Client: My target is a CSD domain-containing protein: MASGKVNWFNNAKGFGFLRVEGYEEDIFVHYSQIEMEGYKTLKAGQLVQFEKIVEGRKGKQAERVSPATTPATDEPLAMTAQKEETA

My starting minibinder is: PGPDDPMDKILRGMIEDLKNPKKVSAQLVKEYAMQYKSLERYLKNNGLTEYYDLLDELRELVEKNKKKYGLNQ

Modelled complex:
Amino acid sequence: MASGKVNWFNNAKGFGFLRVEGYEEDIFVHYSQIEMEGYKTLKAGQLVQFEKIVEGRKGKQAERVSPATTPATDEPLAMTAQKEETA
Amino acid sequence: PGPDDPMDKILRGMIEDLKNPKKVSAQLVKEYAMQYKSLERYLKNNGLTEYYDLLDELRELVEKNKKKYGLNQ
Repeated sequence: MASGKVNWFNNAKGFGFLRVEGYEEDIFVHYSQIEMEGYKTLKAGQLVQFEKIVEGRKGKQAERVSPATTPATDEPLAMTAQKEETA
Repeated sequence: PGPDDPMDKILRGMIEDLKNPKKVSAQLVKEYAMQYKSLERYLKNNGLTEYYDLLDELRELVEKNKKKYGLNQ
């Protein structure tokens, strides 16, 4: 599993782009590759995980994308532990 | 490009939205102008020339609507 951050996602059209460390270009994501129940949607800034980036004739695309299981970046326990509560 | 091609459907759908007076708005045009830049970069970086005609049509509609709504950016 690798991770990335949603740059933006167009819910009405079912597509968007991820920002992935190590890649200079944004990585395309189509709703058909999103693994979740109900509507397959992503939000700008959302952390996701994916199986791989496929490089085919249609460009670089993320496959089997799902919400990240740990929102550690949005809830940085290391930041909190490093600062206020222990000082 | 074909009827089952996600990129073809995306580009044609955005074009149709900008032609539909019930859907088009200043906010939609601002969003599509930003999204168009990402699509252009992606399609050109990957050499996907089969979409360039649709990309050009989308660009023209975005620019036309930016002038219409006073969003010259």

How does it sit?

Consultant: All structures and binding effects here are computed estimates, untested by experiment. Two binder helices cover the target's exposed aromatic residues Trp8, Phe15, Phe17 and Phe28. The first supplies Met7, Ile10 and Met14, the second Met34, Gln35, Ser38, Leu39 and Tyr42. At the edges, binder Asp5 and Asp17 form salt bridges with target Lys58 and Lys13, respectively. Each mutant is compared with the template, the best design so far.

Client: What does p.Asp5Trp/p.Ile10Met/p.Asn46Glu do to binding?

Consultant: Negative, by prediction. Binder loop residue 5 trades its salt bridge for contacts with target Phe28, His30 and Gln61, while Met10 keeps isoleucine's partners. Binder Glu46 lands near target Glu55, so poorer charge pairing may outweigh the added packing.

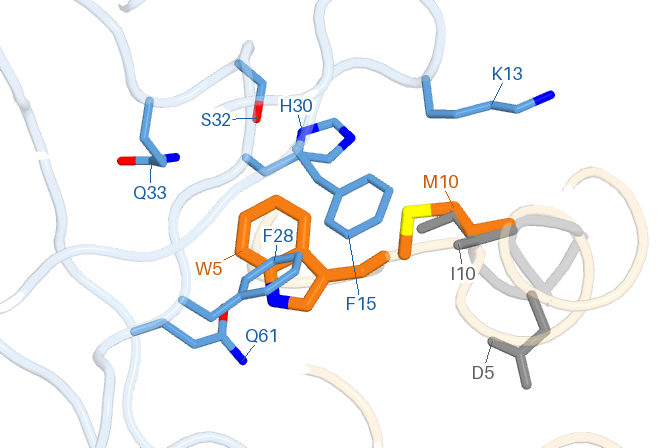
Mutations p.Asp5Trp/p.Ile10Met near target Phe15, Phe28, His30 and Gln61, with the old binder laid onto the new pose, old side chains gray, new ones orange and target residues blue. Throughout, dashed lines are the polar contacts of just the one model drawn; some don't hold up in repeat predictions, and the text doesn't count them.

Client: Is p.Gly2Ser/p.Lys9Ile/p.Leu39Ile/p.Tyr42Trp likely to strengthen binding?

Consultant: No, it is predicted to be about neutral, so the template stays. Binder positions 2 and 9 make no lasting contact, and Ile39 meets target Phe15 and Phe17 as leucine does. Binder Trp42 keeps tyrosine's hydrogen bond to the target backbone at Lys60 but loses the one at Lys58, while binder Asn46 gains one at Lys60, perhaps an even exchange.

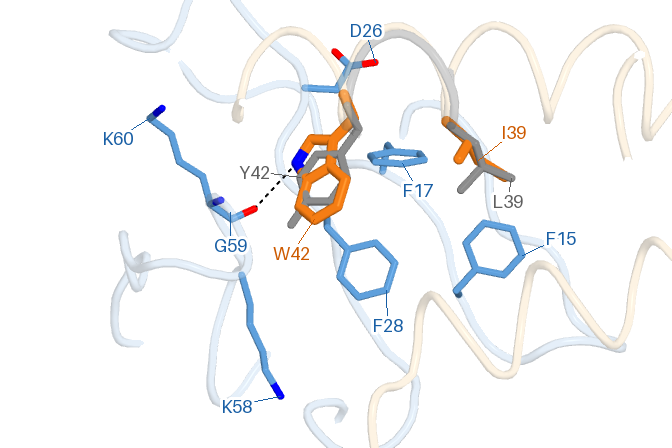
Mutations p.Leu39Ile/p.Tyr42Trp beside target Phe15, Phe17, Phe28 and Lys60.

Client: Would p.Pro6Asn/p.Ser38Ala/p.Leu39Ile/p.Tyr42Trp disrupt binding?

Consultant: No, it enhances predicted binding and becomes the template. Binder Asn6 still touches target His30, and binder Ala38 rests against target Trp8 and Phe17 without serine's hydrogen bond. Ile39 and Trp42 also appear in the neutral mutant, which points toward positions 6 and 38 without isolating either. Alanine may suit both the helix and its aromatic neighbours.

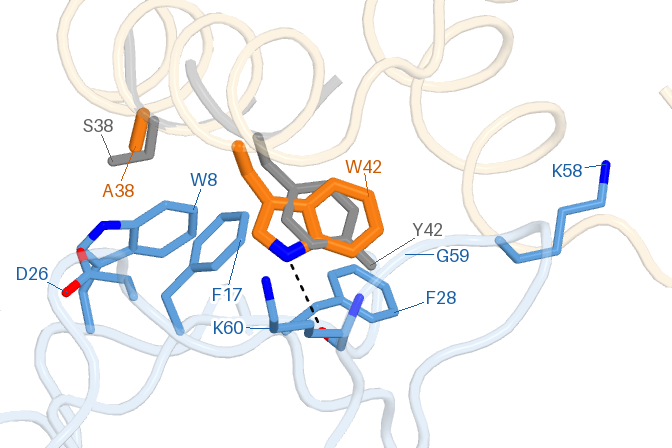
Mutations p.Ser38Ala/p.Tyr42Trp with target Trp8, Phe17 and Phe28.

Client: What's the effect of p.Asn6Ser/p.Met14Phe/p.Asp17Tyr?

Consultant: Strongly negative, as modelled. On the binder's first helix, Ser6 and Phe14 keep the same partners, but Tyr17 only grazes target Lys13, where aspartate makes a salt bridge. That loss is a plausible cause, as is a rigid ring replacing flexible Met14.

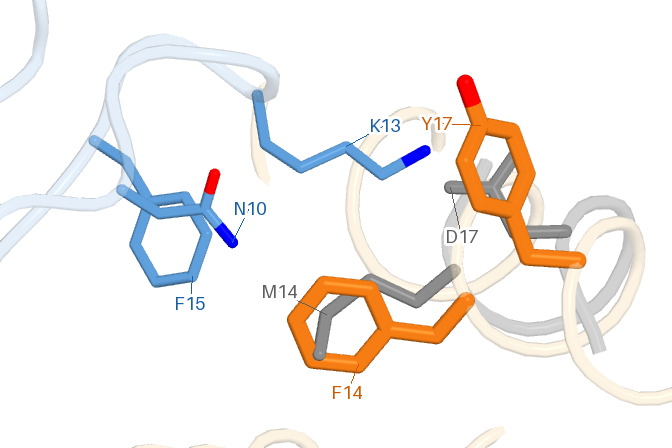
Mutations p.Met14Phe/p.Asp17Tyr near target Asn10, Lys13 and Phe15.

Client: Is p.Ala26Lys/p.Lys68Arg likely to tighten binding?

Consultant: No, it is expected to be roughly neutral and is not kept. These positions, on the binder's second and third helices, have no steady target partner before or after. Binder Asp4 picks up a contact with target Lys58, to no evident benefit.

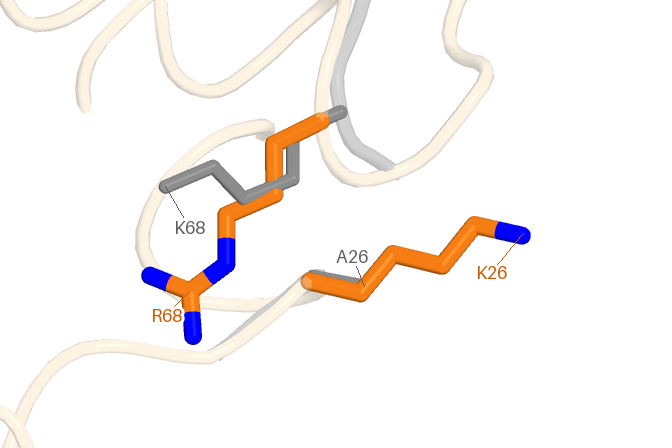
Mutations p.Ala26Lys/p.Lys68Arg, with no target residue near enough to draw.

Client: Would p.Met14Phe/p.Leu48Phe disrupt binding?

Consultant: Yes, predicted binding weakens. Binder Phe14 still meets target Lys13 and Phe15, and binder loop residue 48 spreads from target Lys58 to Arg57 and Gly59 as well. Binder Asn45, however, loses touch with target Glu25. The rings may fit less comfortably, though the contacts give no clear cause.

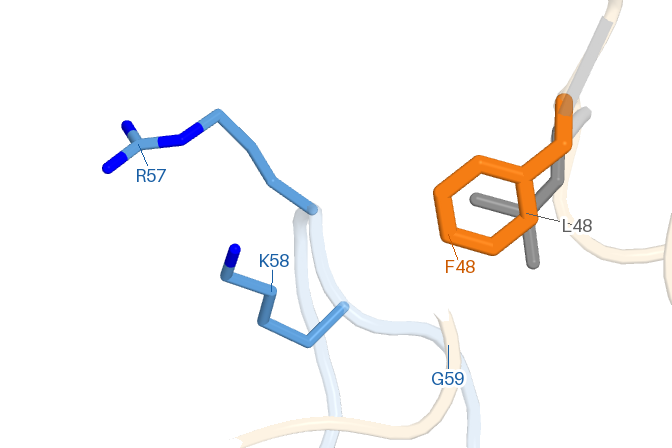
Mutation p.Leu48Phe beside target Arg57, Lys58 and Gly59.

Client: How does p.Met14Tyr/p.Glu31Arg/p.Trp42Met/p.Asn45Arg affect binding?

Consultant: Very negatively, by prediction. The binder cannot be placed reliably, so its new contacts are unknown. In the template, Trp42 covers target Phe17, Phe28 and Gly59. Losing that ring could be costly, as could adding arginines against a lysine-rich site.

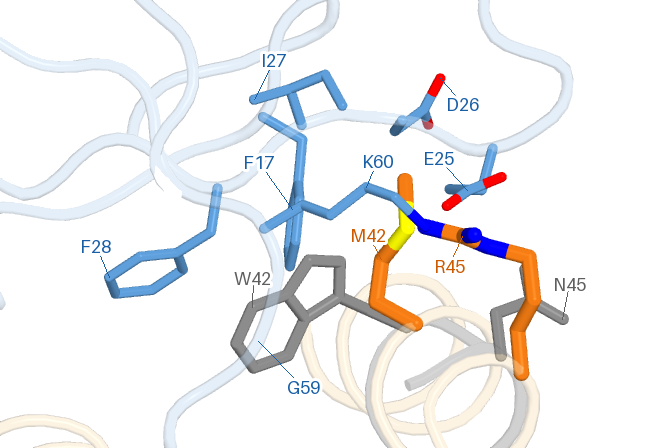
Mutations p.Trp42Met/p.Asn45Arg laid onto the template's pose, near target Phe17, Glu25 and Phe28.

Client: Is p.Leu28Phe/p.Gln35Thr/p.Asn45Asp/p.Tyr51Trp likely to strengthen binding?

Consultant: No, it is predicted to weaken it greatly, and the pose is uncertain. In the template, binder Gln35 lies against target Trp8 and hydrogen-bonds to Asn10, which threonine may be too short to reach. Binder Asp45 could also repel target Glu25, but both ideas are inferences from the old contacts.

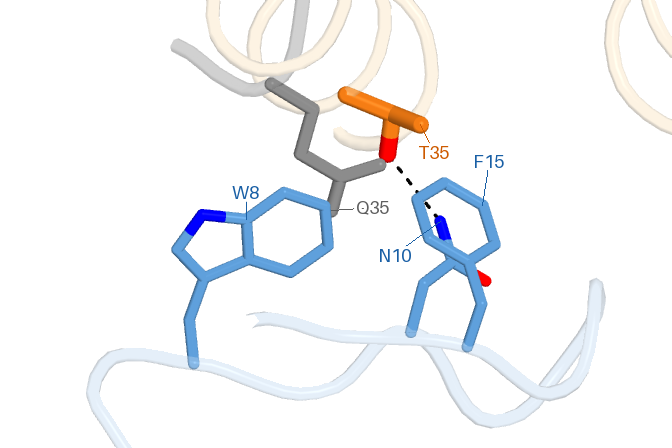
Mutation p.Gln35Thr with target Trp8, Asn10 and Phe15.

Client: Would p.Met7Phe/p.Gln35Trp/p.Trp42Met/p.Asn46Thr disrupt binding?

Consultant: Yes, severely in the prediction, with no trustworthy bound arrangement. Every replaced residue touches the target in the template: Met7 meets target Phe28, Gln35 bonds to target Asn10, and Trp42 and Asn46 bond to the backbone of target Lys60. No single mutation can be blamed.

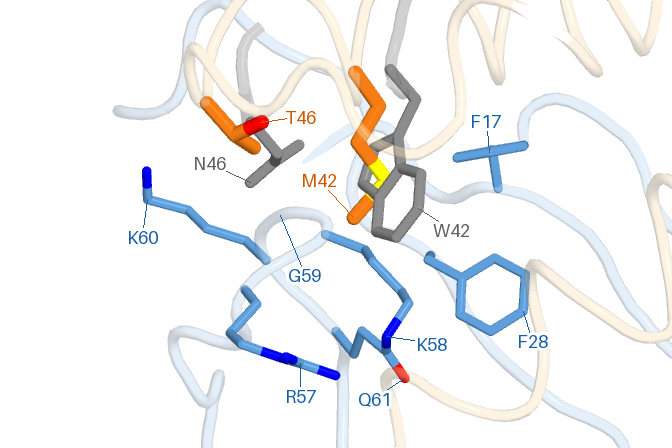
Mutations p.Trp42Met/p.Asn46Thr with target Phe17, Phe28, Gly59 and Lys60.

Client: What's the effect of p.Gln35Pro/p.Ala38Glu/p.Tyr51Gln?

Consultant: Strongly negative, as computed. Binder Pro35 loses the hydrogen bond to target Asn10 and may distort the second helix. Binder Glu38 leaves target Trp8 and Phe17, bonding to Asn7 but approaching negatively charged Asp26. Binder Ile39 also loses its aromatic partners, suggesting the helix no longer seats well.

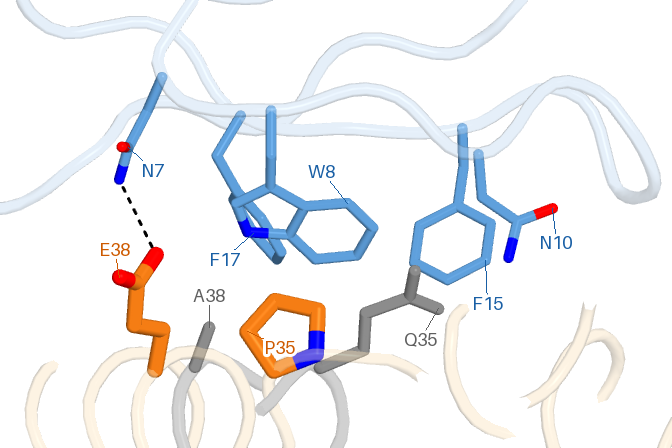
Mutations p.Gln35Pro/p.Ala38Glu near target Asn7, Trp8, Asn10 and Phe17.

Client: Is p.Asn45Val/p.Tyr51Glu/p.Asp53Pro likely to strengthen binding?

Consultant: Yes, the predictions say so, and it becomes the template. Binder Val45 touches target Glu25 as asparagine does, binder Glu51 gives up a marginal contact with target Lys58, and Pro53 has no steady partner. The contacts don't explain the gain, though proline may suit the start of the binder's third helix.

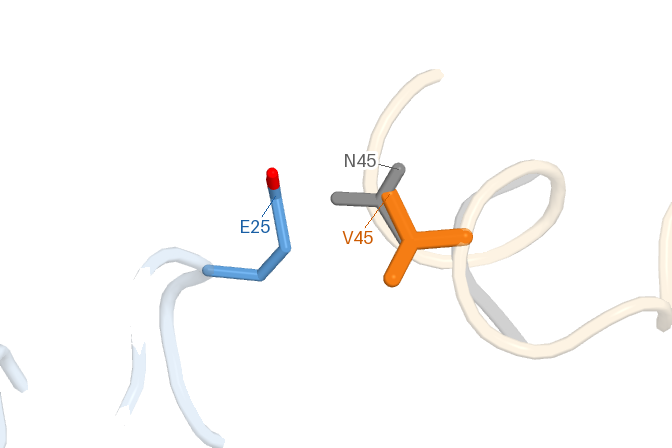
Mutation p.Asn45Val beside target Glu25.

Client: Would p.Ala26Lys/p.Asn72Pro disrupt binding?

Consultant: No, modelled binding improves, and both mutations join the template. Neither position steadily touches the target, although binder Asp5 regains its salt bridge with target Lys58. Since Lys26 also appears in a neutral mutant, Pro72 might help indirectly by stiffening the binder's tail, but the backgrounds differ.

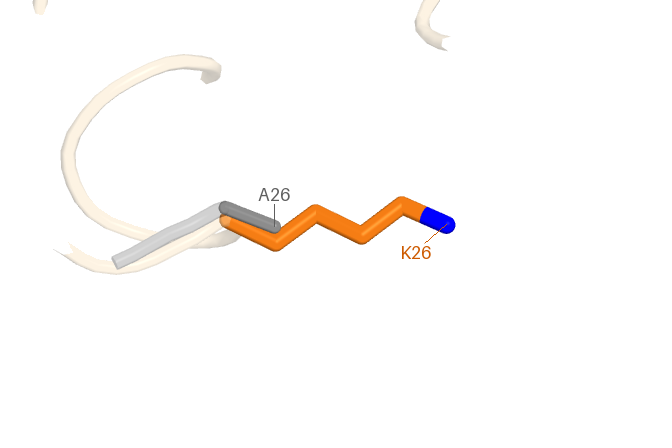
Mutation p.Ala26Lys, with no target residue close enough to show.

Client: What does p.Met7Asp/p.Tyr32Trp/p.Met34Tyr do to binding?

Consultant: The expected effect is strongly negative. Binder residue 7 leaves target Phe28 for a salt bridge with Lys58, while binder Asp5 loses its own. Binder Trp32 leans more firmly on target Asn10 and Lys13, and Tyr34 stays on target Trp8. With binder Ile39 also leaving target Phe17, poorer coverage of the aromatic patch may be responsible.

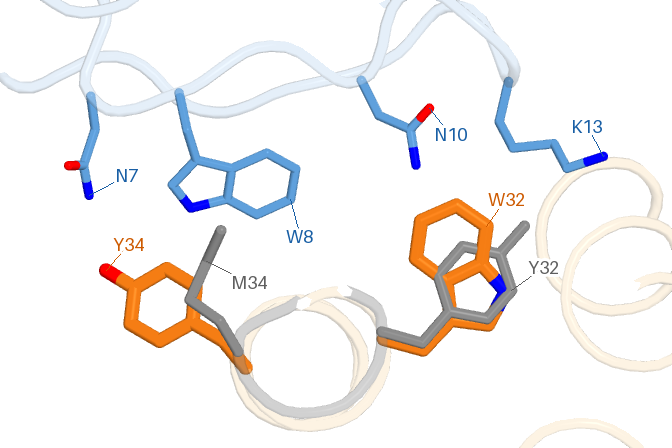
Mutations p.Tyr32Trp/p.Met34Tyr near target Trp8, Asn10 and Lys13.

Client: Is p.Ile10Leu/p.Ala38Ser likely to improve binding?

Consultant: No, predicted binding falls sharply. Binder Leu10 keeps target Phe15 but swaps Phe28 for Lys13, and binder Met14 loses its partners. Ser38 restores the hydrogen bond to target Trp8, while the binder's Asp5 salt bridge disappears. Isoleucine's branching may matter for the fit, although these mutations aren't separated.

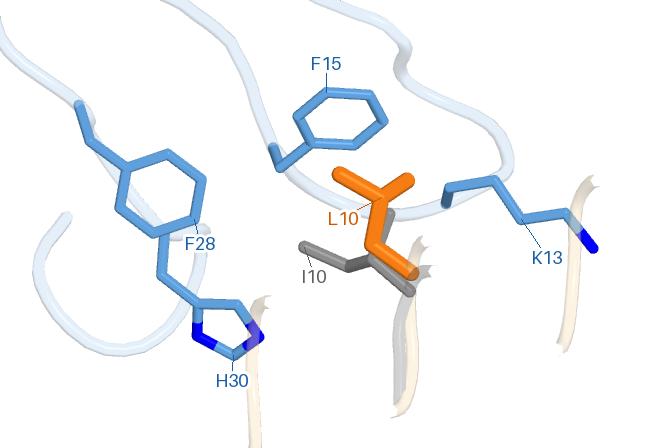
Mutation p.Ile10Leu among target Lys13, Phe15, Phe28 and His30.

Client: Would p.Ile10Ala/p.Met14Phe/p.Leu48Lys disrupt binding?

Consultant: Yes, computed binding is much weaker. Binder Ala10 reaches target Phe15 but no longer Phe28, while Phe14 and Lys48 keep their predecessors' partners. Binder Asn46 loses its bond to target Lys60. Extra contacts around target Lys58 apparently cannot make up for thinner central packing.

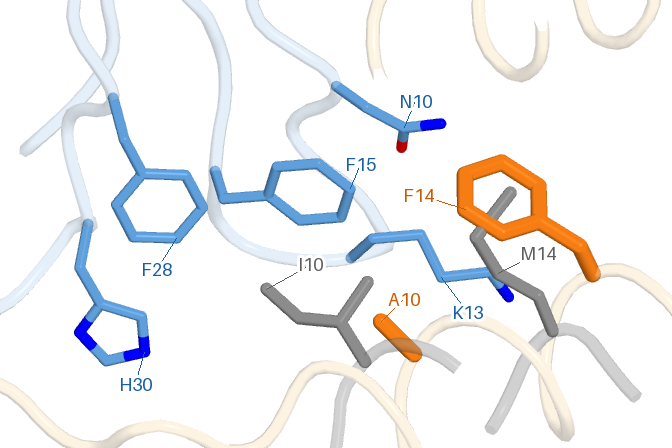
Mutations p.Ile10Ala/p.Met14Phe with target Lys13, Phe15 and Phe28.

Client: What's the effect of p.Met7Gln/p.Ile10Val/p.Asn46Asp/p.Leu48Ala?

Consultant: Very negative, by prediction. Binder Gln7 and Val10 both lose target Phe28, and Ala48 loses target Lys58. Binder Asp46 gains a salt bridge with target Lys60 but sits near the like charge of Glu25. Uncovering Phe28 is again a plausible contributor.

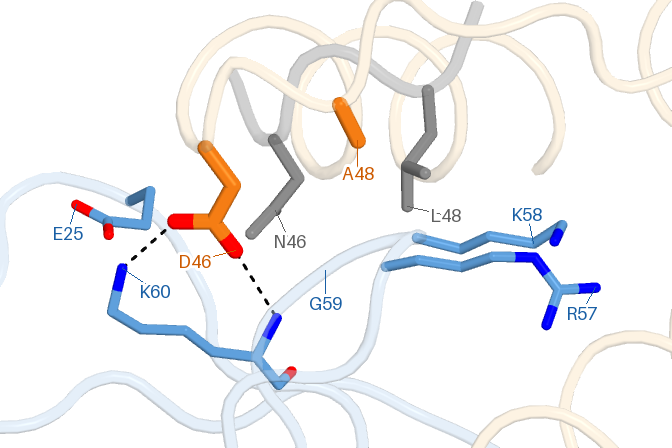
Mutations p.Asn46Asp/p.Leu48Ala near target Glu25, Arg57, Lys58 and Lys60.

Client: Is p.Asn6Pro/p.Trp42Tyr likely to strengthen binding?

Consultant: No, restoring these starting residues is predicted to weaken it greatly. Binder Pro6 still meets target His30. Binder Tyr42 adds a hydrogen bond to the backbone of target Lys58 and keeps the one to Lys60, but no longer nestles against that residue. Such small shifts hardly explain the drop; tryptophan's broader ring, asparagine in the first helix, or both may matter.

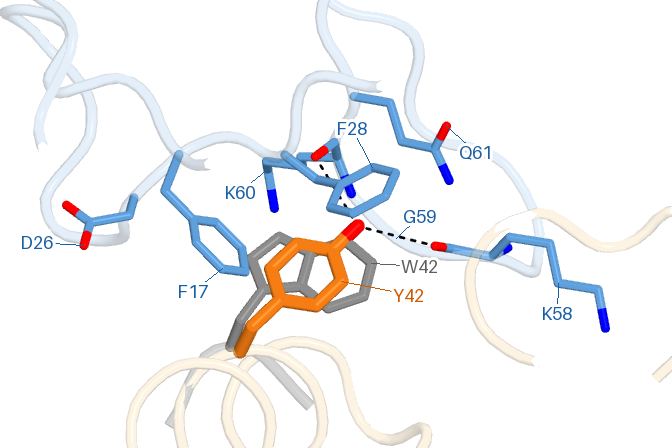
Mutation p.Trp42Tyr beside target Phe17, Phe28, Lys58 and Lys60.

Client: Which design comes out best overall?

Consultant: The current template: PGPDDNMDKILRGMIEDLKNPKKVSKQLVKEYAMQYKAIERWLKVNGLTEEYPLLDELRELVEKNKKKYGLPQ

It carries p.Pro6Asn/p.Ala26Lys/p.Ser38Ala/p.Leu39Ile/p.Tyr42Trp/p.Asn45Val/p.Tyr51Glu/p.Asp53Pro/p.Asn72Pro. Its predicted binding is far better than the starting design's, and its interface is modelled with confidence.

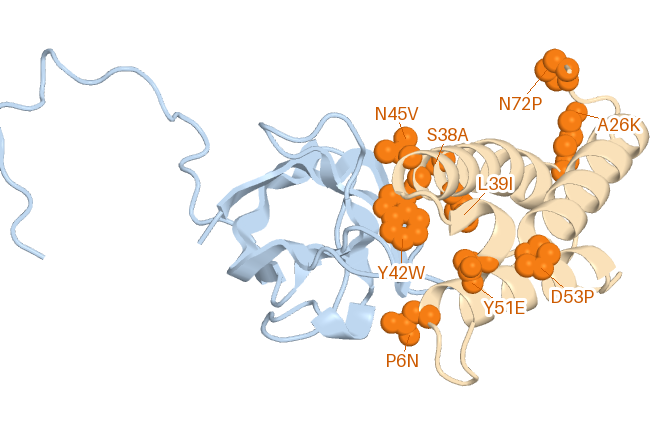
The final complex, with the target pale blue, the binder pale orange and side chains that differ from the start as orange spheres.

Client: So what does this target want from a binder?

Consultant: The predictions favor closely fitted, nonpolar cover for the target's Trp8, Phe15, Phe17 and Phe28. On the binder's first helix, that means flexible methionines at 7 and 14 and branched isoleucine at 10. On the second, it means Met34, small Ala38, aliphatic Ile39 and broad Trp42.

Around that core, they favor polar partners: binder Asp5 and Asp17 for target Lys58 and Lys13, binder Gln35 for target Asn10, and binder Asn46 for the backbone of target Lys60. Binder Asn6, Val45 and Leu48 complete the rim, and prolines at 53 and 72 accompany gains away from the interface.

Since mutations come in groups, the warnings are tentative. The predictions disfavor polar residues at binder position 7, replacing Ile10, aromatic rings at 14, methionine at 42, proline or charge in the stretch from 35 to 38, acids facing target acids, and giving up the rim's salt bridges or Gln35's hydrogen bond.